The target was the UPF0122 protein DBX62_10290 from Clostridia.

Target sequence: MDKRLRLGLLLDWYGALLTDRQRATLEQSLNEDCSLAEIAEREGVSRQAVRDAILRGEDQLEQYEAKLGFLARDMALIASINEMRKNSADEDMQKGLDALIERIEGNNGI

Starting antibody Fv, with heavy (HC) and light (LC) chains each numbered sequentially: VH: EVQLVQSGAEVKKPGASVKVSCKASGYTFTDYSIHWVRQAPGQGLEWMGRIDPEDGDTNYAQKFQGRVTMTRDTSISTAYMELSRLRSDDTAVYYCARSTGSYWGQGTLVTVSS VL: QSVLTQPPSVSEAPRQRVTISCSGSSSLIRGGRVHWYQQLPGKAPKLLIYYKRNRRAGVSDRFSGSKSGTSASLAISGLQSEDEADYYCAAFRPYLFTWVFGGGTKLTVL

A model of the two together, with the target as the first chain:
């Protein structure tokens, strides 16, 4: 899983634990996909200030994941389900496994 | 400002390959995924795949698996999409987009005529 | 189901309000990241709404997004002739790394 995708998922899980300012900066970077220059212009700060704020916020998200592990747990469950699906030729079993993946995806943070 | 500039229109025969380029500027190229999305005439948008420019990692839509190759050259901030074994229903406008479509290229018309 | 369903077309008079629906599975709508794009004739798509209801900077406040259950909606108030376009919802499934587009909705301003 690439770094930006991972951090976007961590923001979904743990964004409510961040300050409003940290969350807003990370949402612009990870969800709106703004560049450092775009965020800096909007917030009226230097690009370096934006980079520093993003790095601190990303580190905080990783610290929450290190303690709580919600993303790692979901990823492990989905990997196991995919392995079962790969080893089954039964279409009804495959549909059931697909539905289980969808339940996990639907319960991903809020 | 952020720009994605694509290569020009192409006309191909069935069975050929096409390689479309997407040159990025105004941001750090390796920080953002590049997605490829196509649109057949009068049709909707169809996701083809993405590349992570940092390490070259790719994910392809199942429909294109085995026919599409996405690459990049970080020294010139350019992403590439190559589609092989072309057929007439591959006629479309091909777009590159940064990540979740915050910025799009202008599109490249590829016409496959027999 | 990895399908987003939109009405093929909607129409409404100038200065009125129109809503475009987008329905899909729980994994796409509740668990996924839903975005909205405007595509003017002959142009590339343009991001309007990212991640449910967040309006991209520079997009008119006449555009708004919402999400409820397995449905997302784009609302356009104060309709203008330049709003005639195709509108797409899209959802990203991060656990399966799949970007899914709706079929698009053609908006006509009468």
């Amino acid at each position: 899983m690439d770094k930006r995708l991972r951090l976007g998922l961590l923001l979904d899980w743990y964004g409510a634990l961040l300050t409003d300012r940290q969350r807003a900066t990370l949402e612009q970077s990870l969800n709106e996909d703004c560049s450092l220059a775009e965020i800096a212009e909007r917030e009226g700060v230097s690009r370096q200030a934006v980079r520093d704020a993003i790095l601190r916020g990303e580190d905080q998200l990783e610290q929450y994941e290190a303690k709580l592990g919600f993303l790692a747990r979901d990823m492990a469950l989905i990997a196991s389900i995919n392995e079962m699906r790969k080893n089954s030729a039964d279409e009804d079993m495959q549909k059931g496994l697909d539905a289980l993946i969808e339940r996990i995806e639907g319960n991903n943070g809020i | 400002e952020v720009q994605l500039v694509q290569s020009g229109a192409e006309v191909k025969k069935p069975g050929a390959s096409v390689k479309v380029s997407c040159k990025a500027s105004g941001y750090t190229f390796t920080d953002y995924s590049i997605h490829w999305v196509r649109q057949a005439p009068g049709q909707g948008l169809e996701w083809m795949g993405r590349i992570d420019p940092e390490d070259g990692d790719t994910n392809y839509a199942q429909k294109f698996q085995g026919r599409v190759t996405m690459t990049r050259d970080t020294s010139i901030s350019t992403a590439y999409m190559e589609l092989s074994r072309l057929r007439s229903d591959d006629t479309a406008v091909y777009y590159c987009a940064r990540s979740t479509g915050s910025y799009w290229g202008q599109g490249t018309l590829v016409t496959v005529s027999s | 189901q990895s399908v987003l369903t939109q009405p093929p077309s909607v129409s409404e008079a100038p200065r009125q309000r129109v809503t475009i629906s987008c329905s899909g599975s729980s994994s796409l709508i509740r668990g996924g990241r839903v975005h909205w794009y405007q595509q003017l004739p002959g142009k590339a798509p343009k991001l309007l709404i990212y991640y449910k209801r967040n309006r991209r900077a520079g997009v008119s406040d006449r555009f708004s997004g919402s999400k409820s259950g397995t449905s997302a909606s784009l609302a356009i108030s104060g309709l203008q002739s330049e709003d005639e376009a195709d509108y797409y919802c899209a959802a990203f499934r991060p656990y399966l790394f799949t970007w899914v587009f709706g079929g698009g909705t053609k908006l006509t301003v009468l």

All structures and outcomes here came from computational prediction and interface scoring, and none was confirmed by experiment.

## Design 1: HC D31E

The starting antibody served as the first template. HC D31E lengthened a CDR-H1 aspartate that made a backbone hydrogen bond with target R4. Predicted affinity was essentially unchanged. The glutamate rested against R4 instead, apparently an even trade, and was not kept.

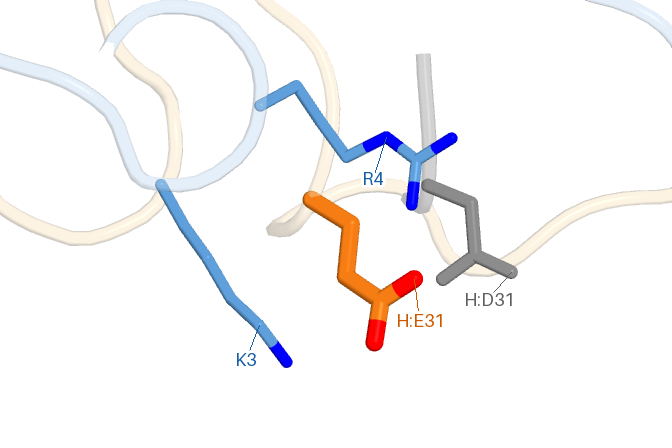
HC D31E near target K3 and R4, with the old side chain gray, the new one orange and target residues blue. In every panel, a dashed line is a polar contact in that particular model; a bond that most other predictions lack is treated as absent in the text.

## Design 2: HC I34V

HC I34V shortened a CDR-H1 residue with no stable target contact. The design scored level with the template and was set aside. Valine made no lasting contact either, which probably explains the indifference.

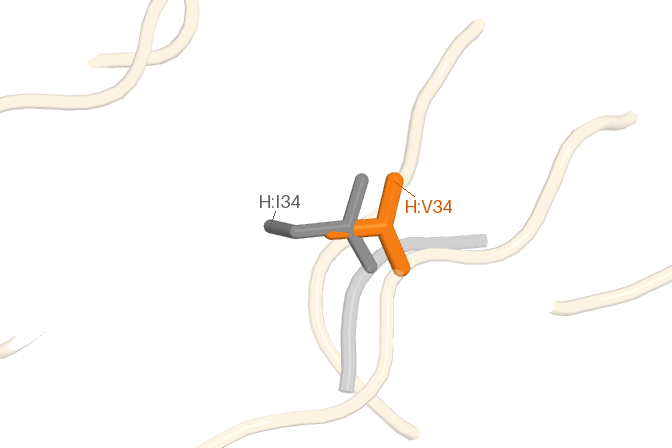
HC I34V, with no target residue close enough to show.

## Design 3: LC Y95E

LC Y95E replaced a CDR-L3 tyrosine that lay against target L71, D74, M75, I78, E105 and N108 and hydrogen-bonded to D74. Predicted affinity was far lower. The variant could not be placed reliably on the target. A carboxylate likely suited neither the hydrophobic residues nor the acids lining this site.

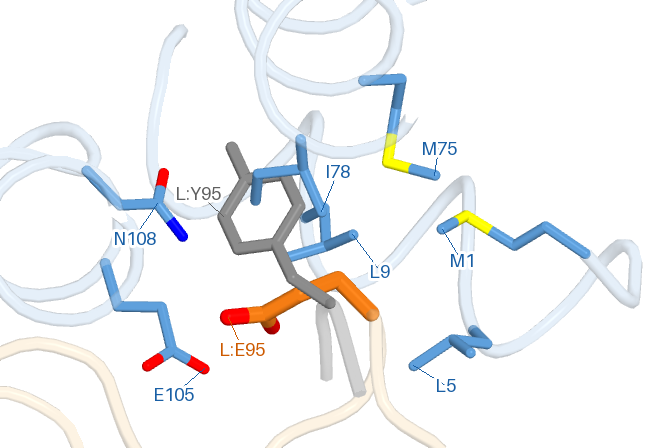
LC Y95E overlaid on the template's pose, near target M75, I78 and E105.

## Design 4: HC S99R

HC S99R put arginine in place of a CDR-H3 serine that only grazed target D33. The score hardly moved, and the template stayed. Arginine formed a salt bridge with D33, touched target R4 and hydrogen-bonded to the backbone of target L30. LC R56 lost its salt bridge to target E32, possibly offsetting those gains.

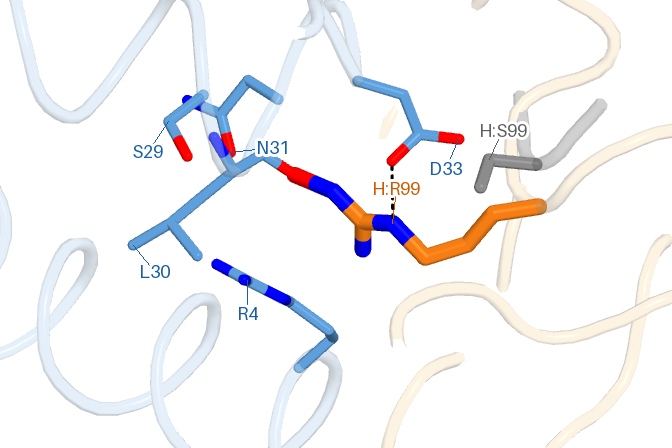
HC S99R near target R4, L30 and D33.

## Design 5: LC R33Y

LC R33Y removed a CDR-L1 arginine that formed a salt bridge with target D12 and hydrogen bonds to target N31 and the G8 backbone. This design was predicted to bind more tightly and became the template.

Tyrosine hydrogen-bonded to D12. Elsewhere, HC S102 settled against target D33 and HC D52 no longer had a close like-charge encounter with target D2, although LC R56 and LC Y95 lost polar bonds to target E32 and D74, respectively. A better overall fit may have outweighed the lost bonds.

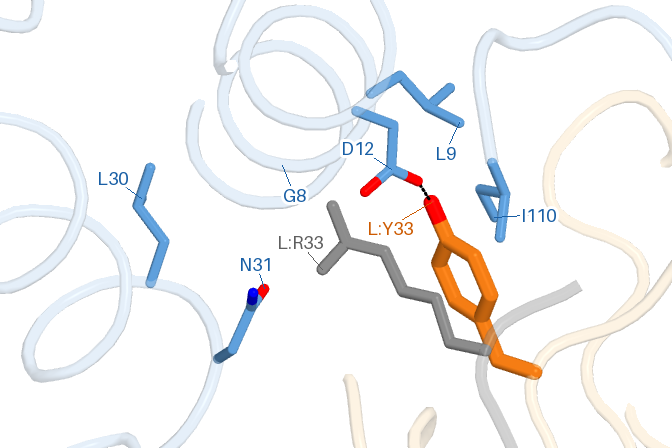
LC R33Y near target G8, D12 and N31.

## Design 6: HC S33N

HC S33N enlarged a CDR-H1 serine that touched and hydrogen-bonded to target D2. Predicted affinity stayed about the same, so serine was retained. Asparagine held D2 through a backbone hydrogen bond, while HC D31 and Y32 gained contacts with target K3 and lost some with R4. These shifts seemingly cancelled out.

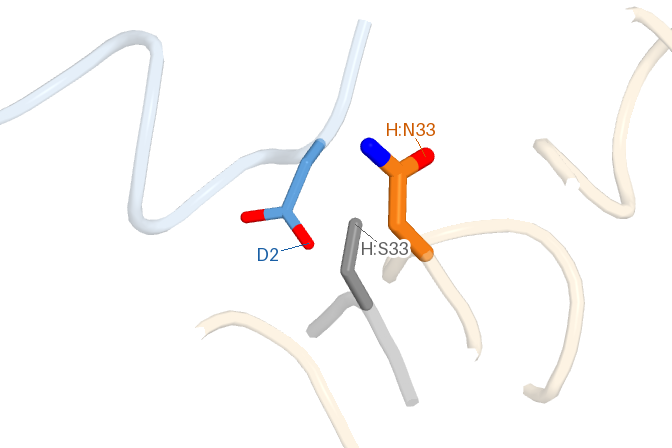
HC S33N beside target D2.

## Design 7: LC Y95H

LC Y95H exchanged one aromatic ring for another. In the current template, the tyrosine touched target L9, L71, D74, M75, I78, E105 and N108 and hydrogen-bonded to W13. The two designs were comparable by the score, and the template stood. Histidine reached only M75, I78 and E105, suggesting that a flat ring against these residues supplied much of what mattered.

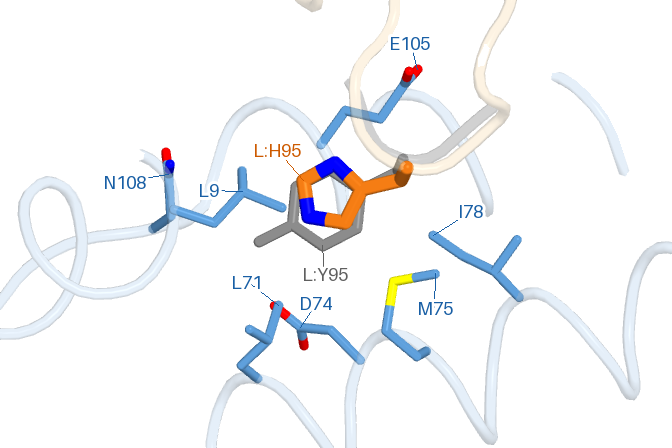
LC Y95H near target M75, I78 and E105.

## Design 8: LC Y95I

LC Y95I placed a branched aliphatic side chain where the same tyrosine lay among the target's helices. The design was predicted to bind far more weakly. Isoleucine touched only target I78. Together with the glutamate and histidine results, this implied that the site favored aromatic shape and that hydrophobicity alone was insufficient.

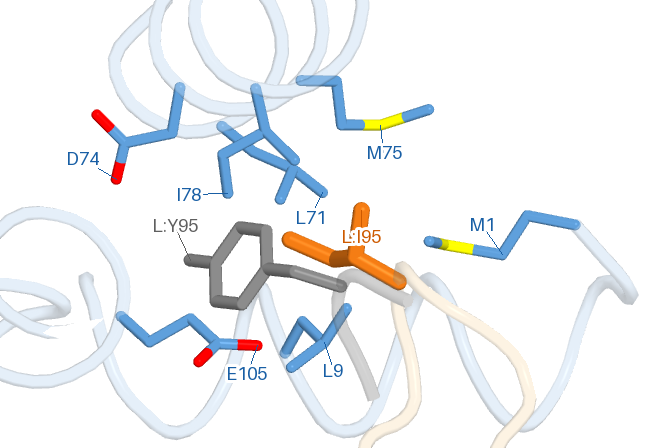
LC Y95I near target L9, M75 and I78.

## Design 9: HC S102H

HC S102H introduced a ring at a CDR-H3 serine that sat against target D33 and hydrogen-bonded to it. The result was inferior by the score. Histidine still touched D33 but bonded to the target N31 backbone instead, and HC D31 lost its hold on target R4. The small serine was probably better placed to engage the D33 carboxylate.

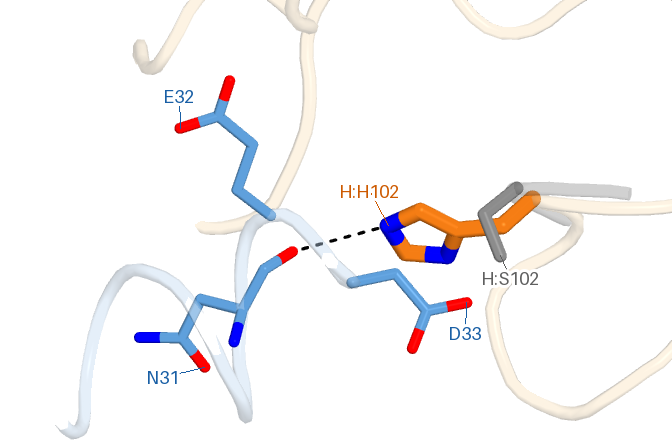
HC S102H near target N31, E32 and D33.

## Design 10: LC P94F

LC P94F replaced a CDR-L3 proline resting on target L9. Predicted affinity fell sharply. Phenylalanine reached both target L5 and L9, so its contacts did not explain the drop. Proline restricts the backbone and may have shaped the loop to present the neighboring LC Y95.

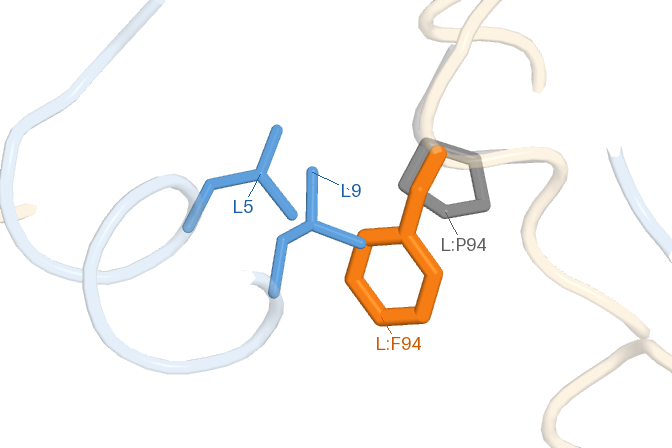
LC P94F near target L5 and L9.

## Design 11: HC Y32K

HC Y32K put a positive charge in place of a CDR-H1 tyrosine that leaned on target R4 and hydrogen-bonded to it. Weaker binding was predicted. Lysine still touched R4, formed a salt bridge with target D33 and bonded to the target S29 backbone. However, HC D31 lost its R4 contacts and HC D52 lost its bond to the target D2 backbone. Those losses, perhaps with repulsion from R4, likely outweighed the new salt bridge.

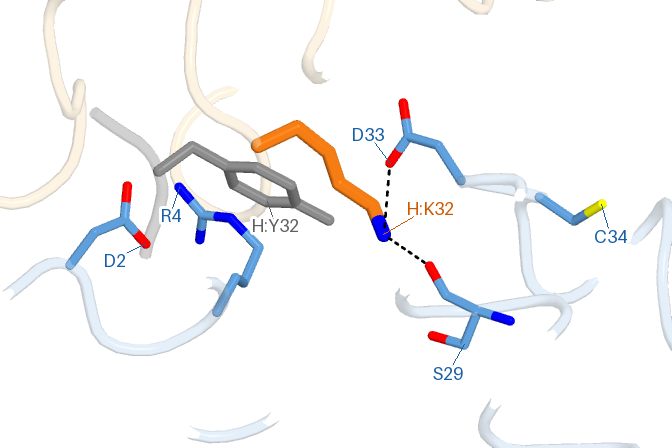
HC Y32K near target R4, S29 and D33.

## Design 12: HC S102Y

HC S102Y substituted a larger ring for the serine bonded to target D33. Predicted affinity was lower than the template's. Tyrosine lay against D33 without hydrogen-bonding to it. Histidine had lost the same bond, which strengthened the case for a short donor here.

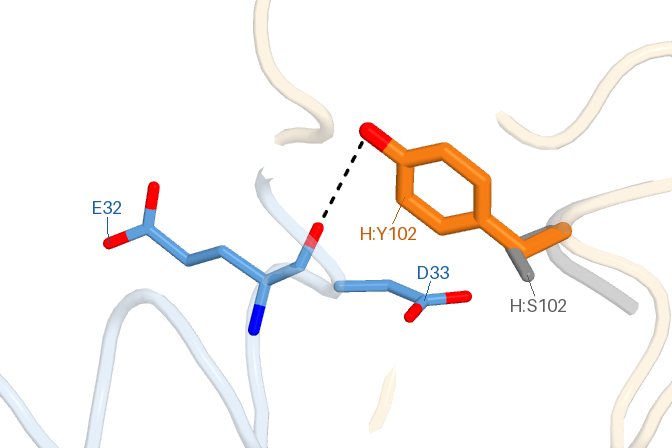
HC S102Y near target E32 and D33.

## Design 13: HC Y32Q

HC Y32Q swapped the tyrosine bonded to target R4 for a neutral amide. The score showed no clear difference, and tyrosine was kept. Glutamine stayed against R4 without the hydrogen bond, while HC S33 gained a backbone bond to target D2. The ring thus appeared dispensable, pointing to charge or local rearrangement as lysine's problem.

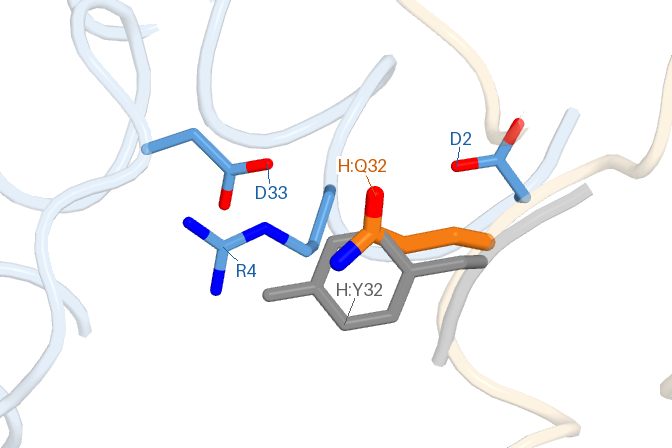
HC Y32Q near target D2, R4 and D33.

## Design 14: LC R55S

LC R55S trimmed a CDR-L2 arginine that made only glancing contact with target E32. The design was superior by the score and became the template, carrying LC R33Y with it. Serine was just as peripheral, while LC Y51 lost its contacts with target D12 and HC D31 lost its packing against target R4. The contacts offered no explanation for the gain.

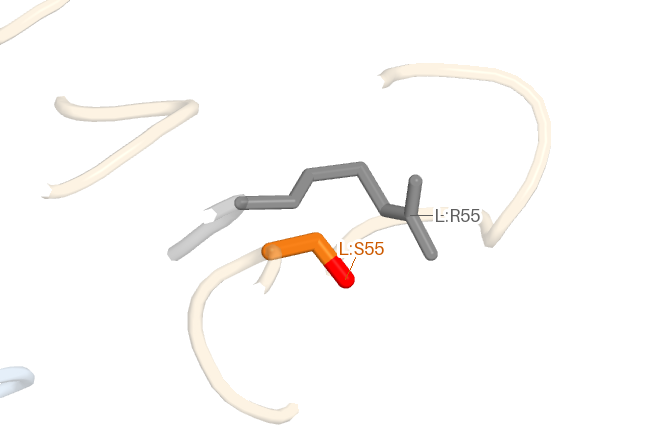
LC R55S, with no target residue near enough to draw.

## Design 15: HC D31Y

HC D31Y replaced an aspartate that now touched target K3 and shared a backbone-to-backbone hydrogen bond with target R4. The variant was predicted to bind more weakly. Tyrosine contacted both residues, but the backbone bond moved to K3. Its bulk may have displaced the target's N-terminal segment in a way the flexible glutamate had not, and a new salt bridge from LC R56 to target D33 did not compensate.

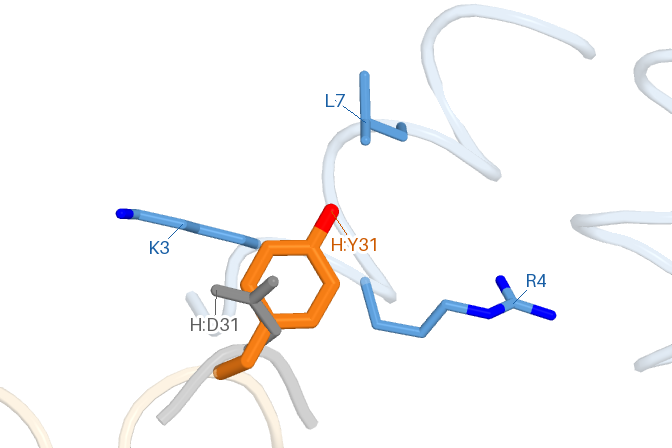
HC D31Y near target K3, R4 and L7.

## The final design and what the target favored

Design 14, combining LC R33Y and LC R55S, was the best overall. It was far superior to the starting antibody by the score, and its interface was predicted with confidence.

Final sequence: VH: EVQLVQSGAEVKKPGASVKVSCKASGYTFTDYSIHWVRQAPGQGLEWMGRIDPEDGDTNYAQKFQGRVTMTRDTSISTAYMELSRLRSDDTAVYYCARSTGSYWGQGTLVTVSS VL: QSVLTQPPSVSEAPRQRVTISCSGSSSLIRGGYVHWYQQLPGKAPKLLIYYKRNSRAGVSDRFSGSKSGTSASLAISGLQSEDEADYYCAAFRPYLFTWVFGGGTKLTVL

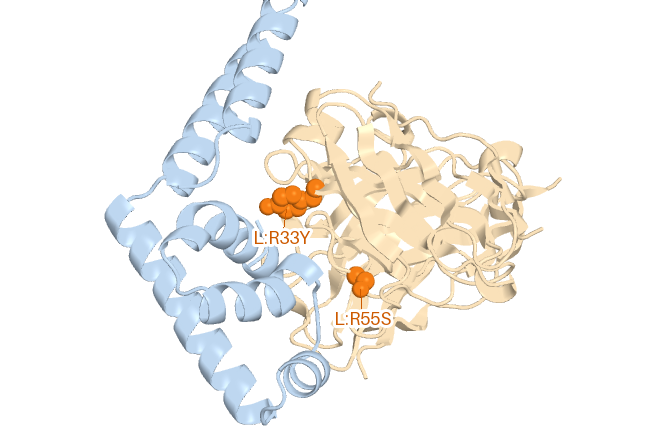
The final complex, with the target pale blue, the binder pale orange and the side chains from LC R33Y and R55S as orange spheres.

The predictions favored an interface anchored by CDR-L3, with an aromatic ring at LC 95 against target M75, I78 and E105, and proline at LC 94. LC F92, L96 and F97 added hydrophobic contacts, while LC K52, LC R93 and HC R98 paired with target D12, E105 and D33, respectively, though none of these positions was varied.

Around that anchor, the predictions preferred tyrosine at LC 33 facing target D12, serine over arginine at LC 55, and a small hydrogen-bond donor at HC 102 facing target D33. Near target K3 and R4, they accepted either acid at HC 31 and a neutral polar residue at HC 32. They disfavored glutamate or isoleucine at LC 95, lysine at HC 32, and aromatic rings at LC 94, HC 31 or HC 102, even when the new side chain added contacts.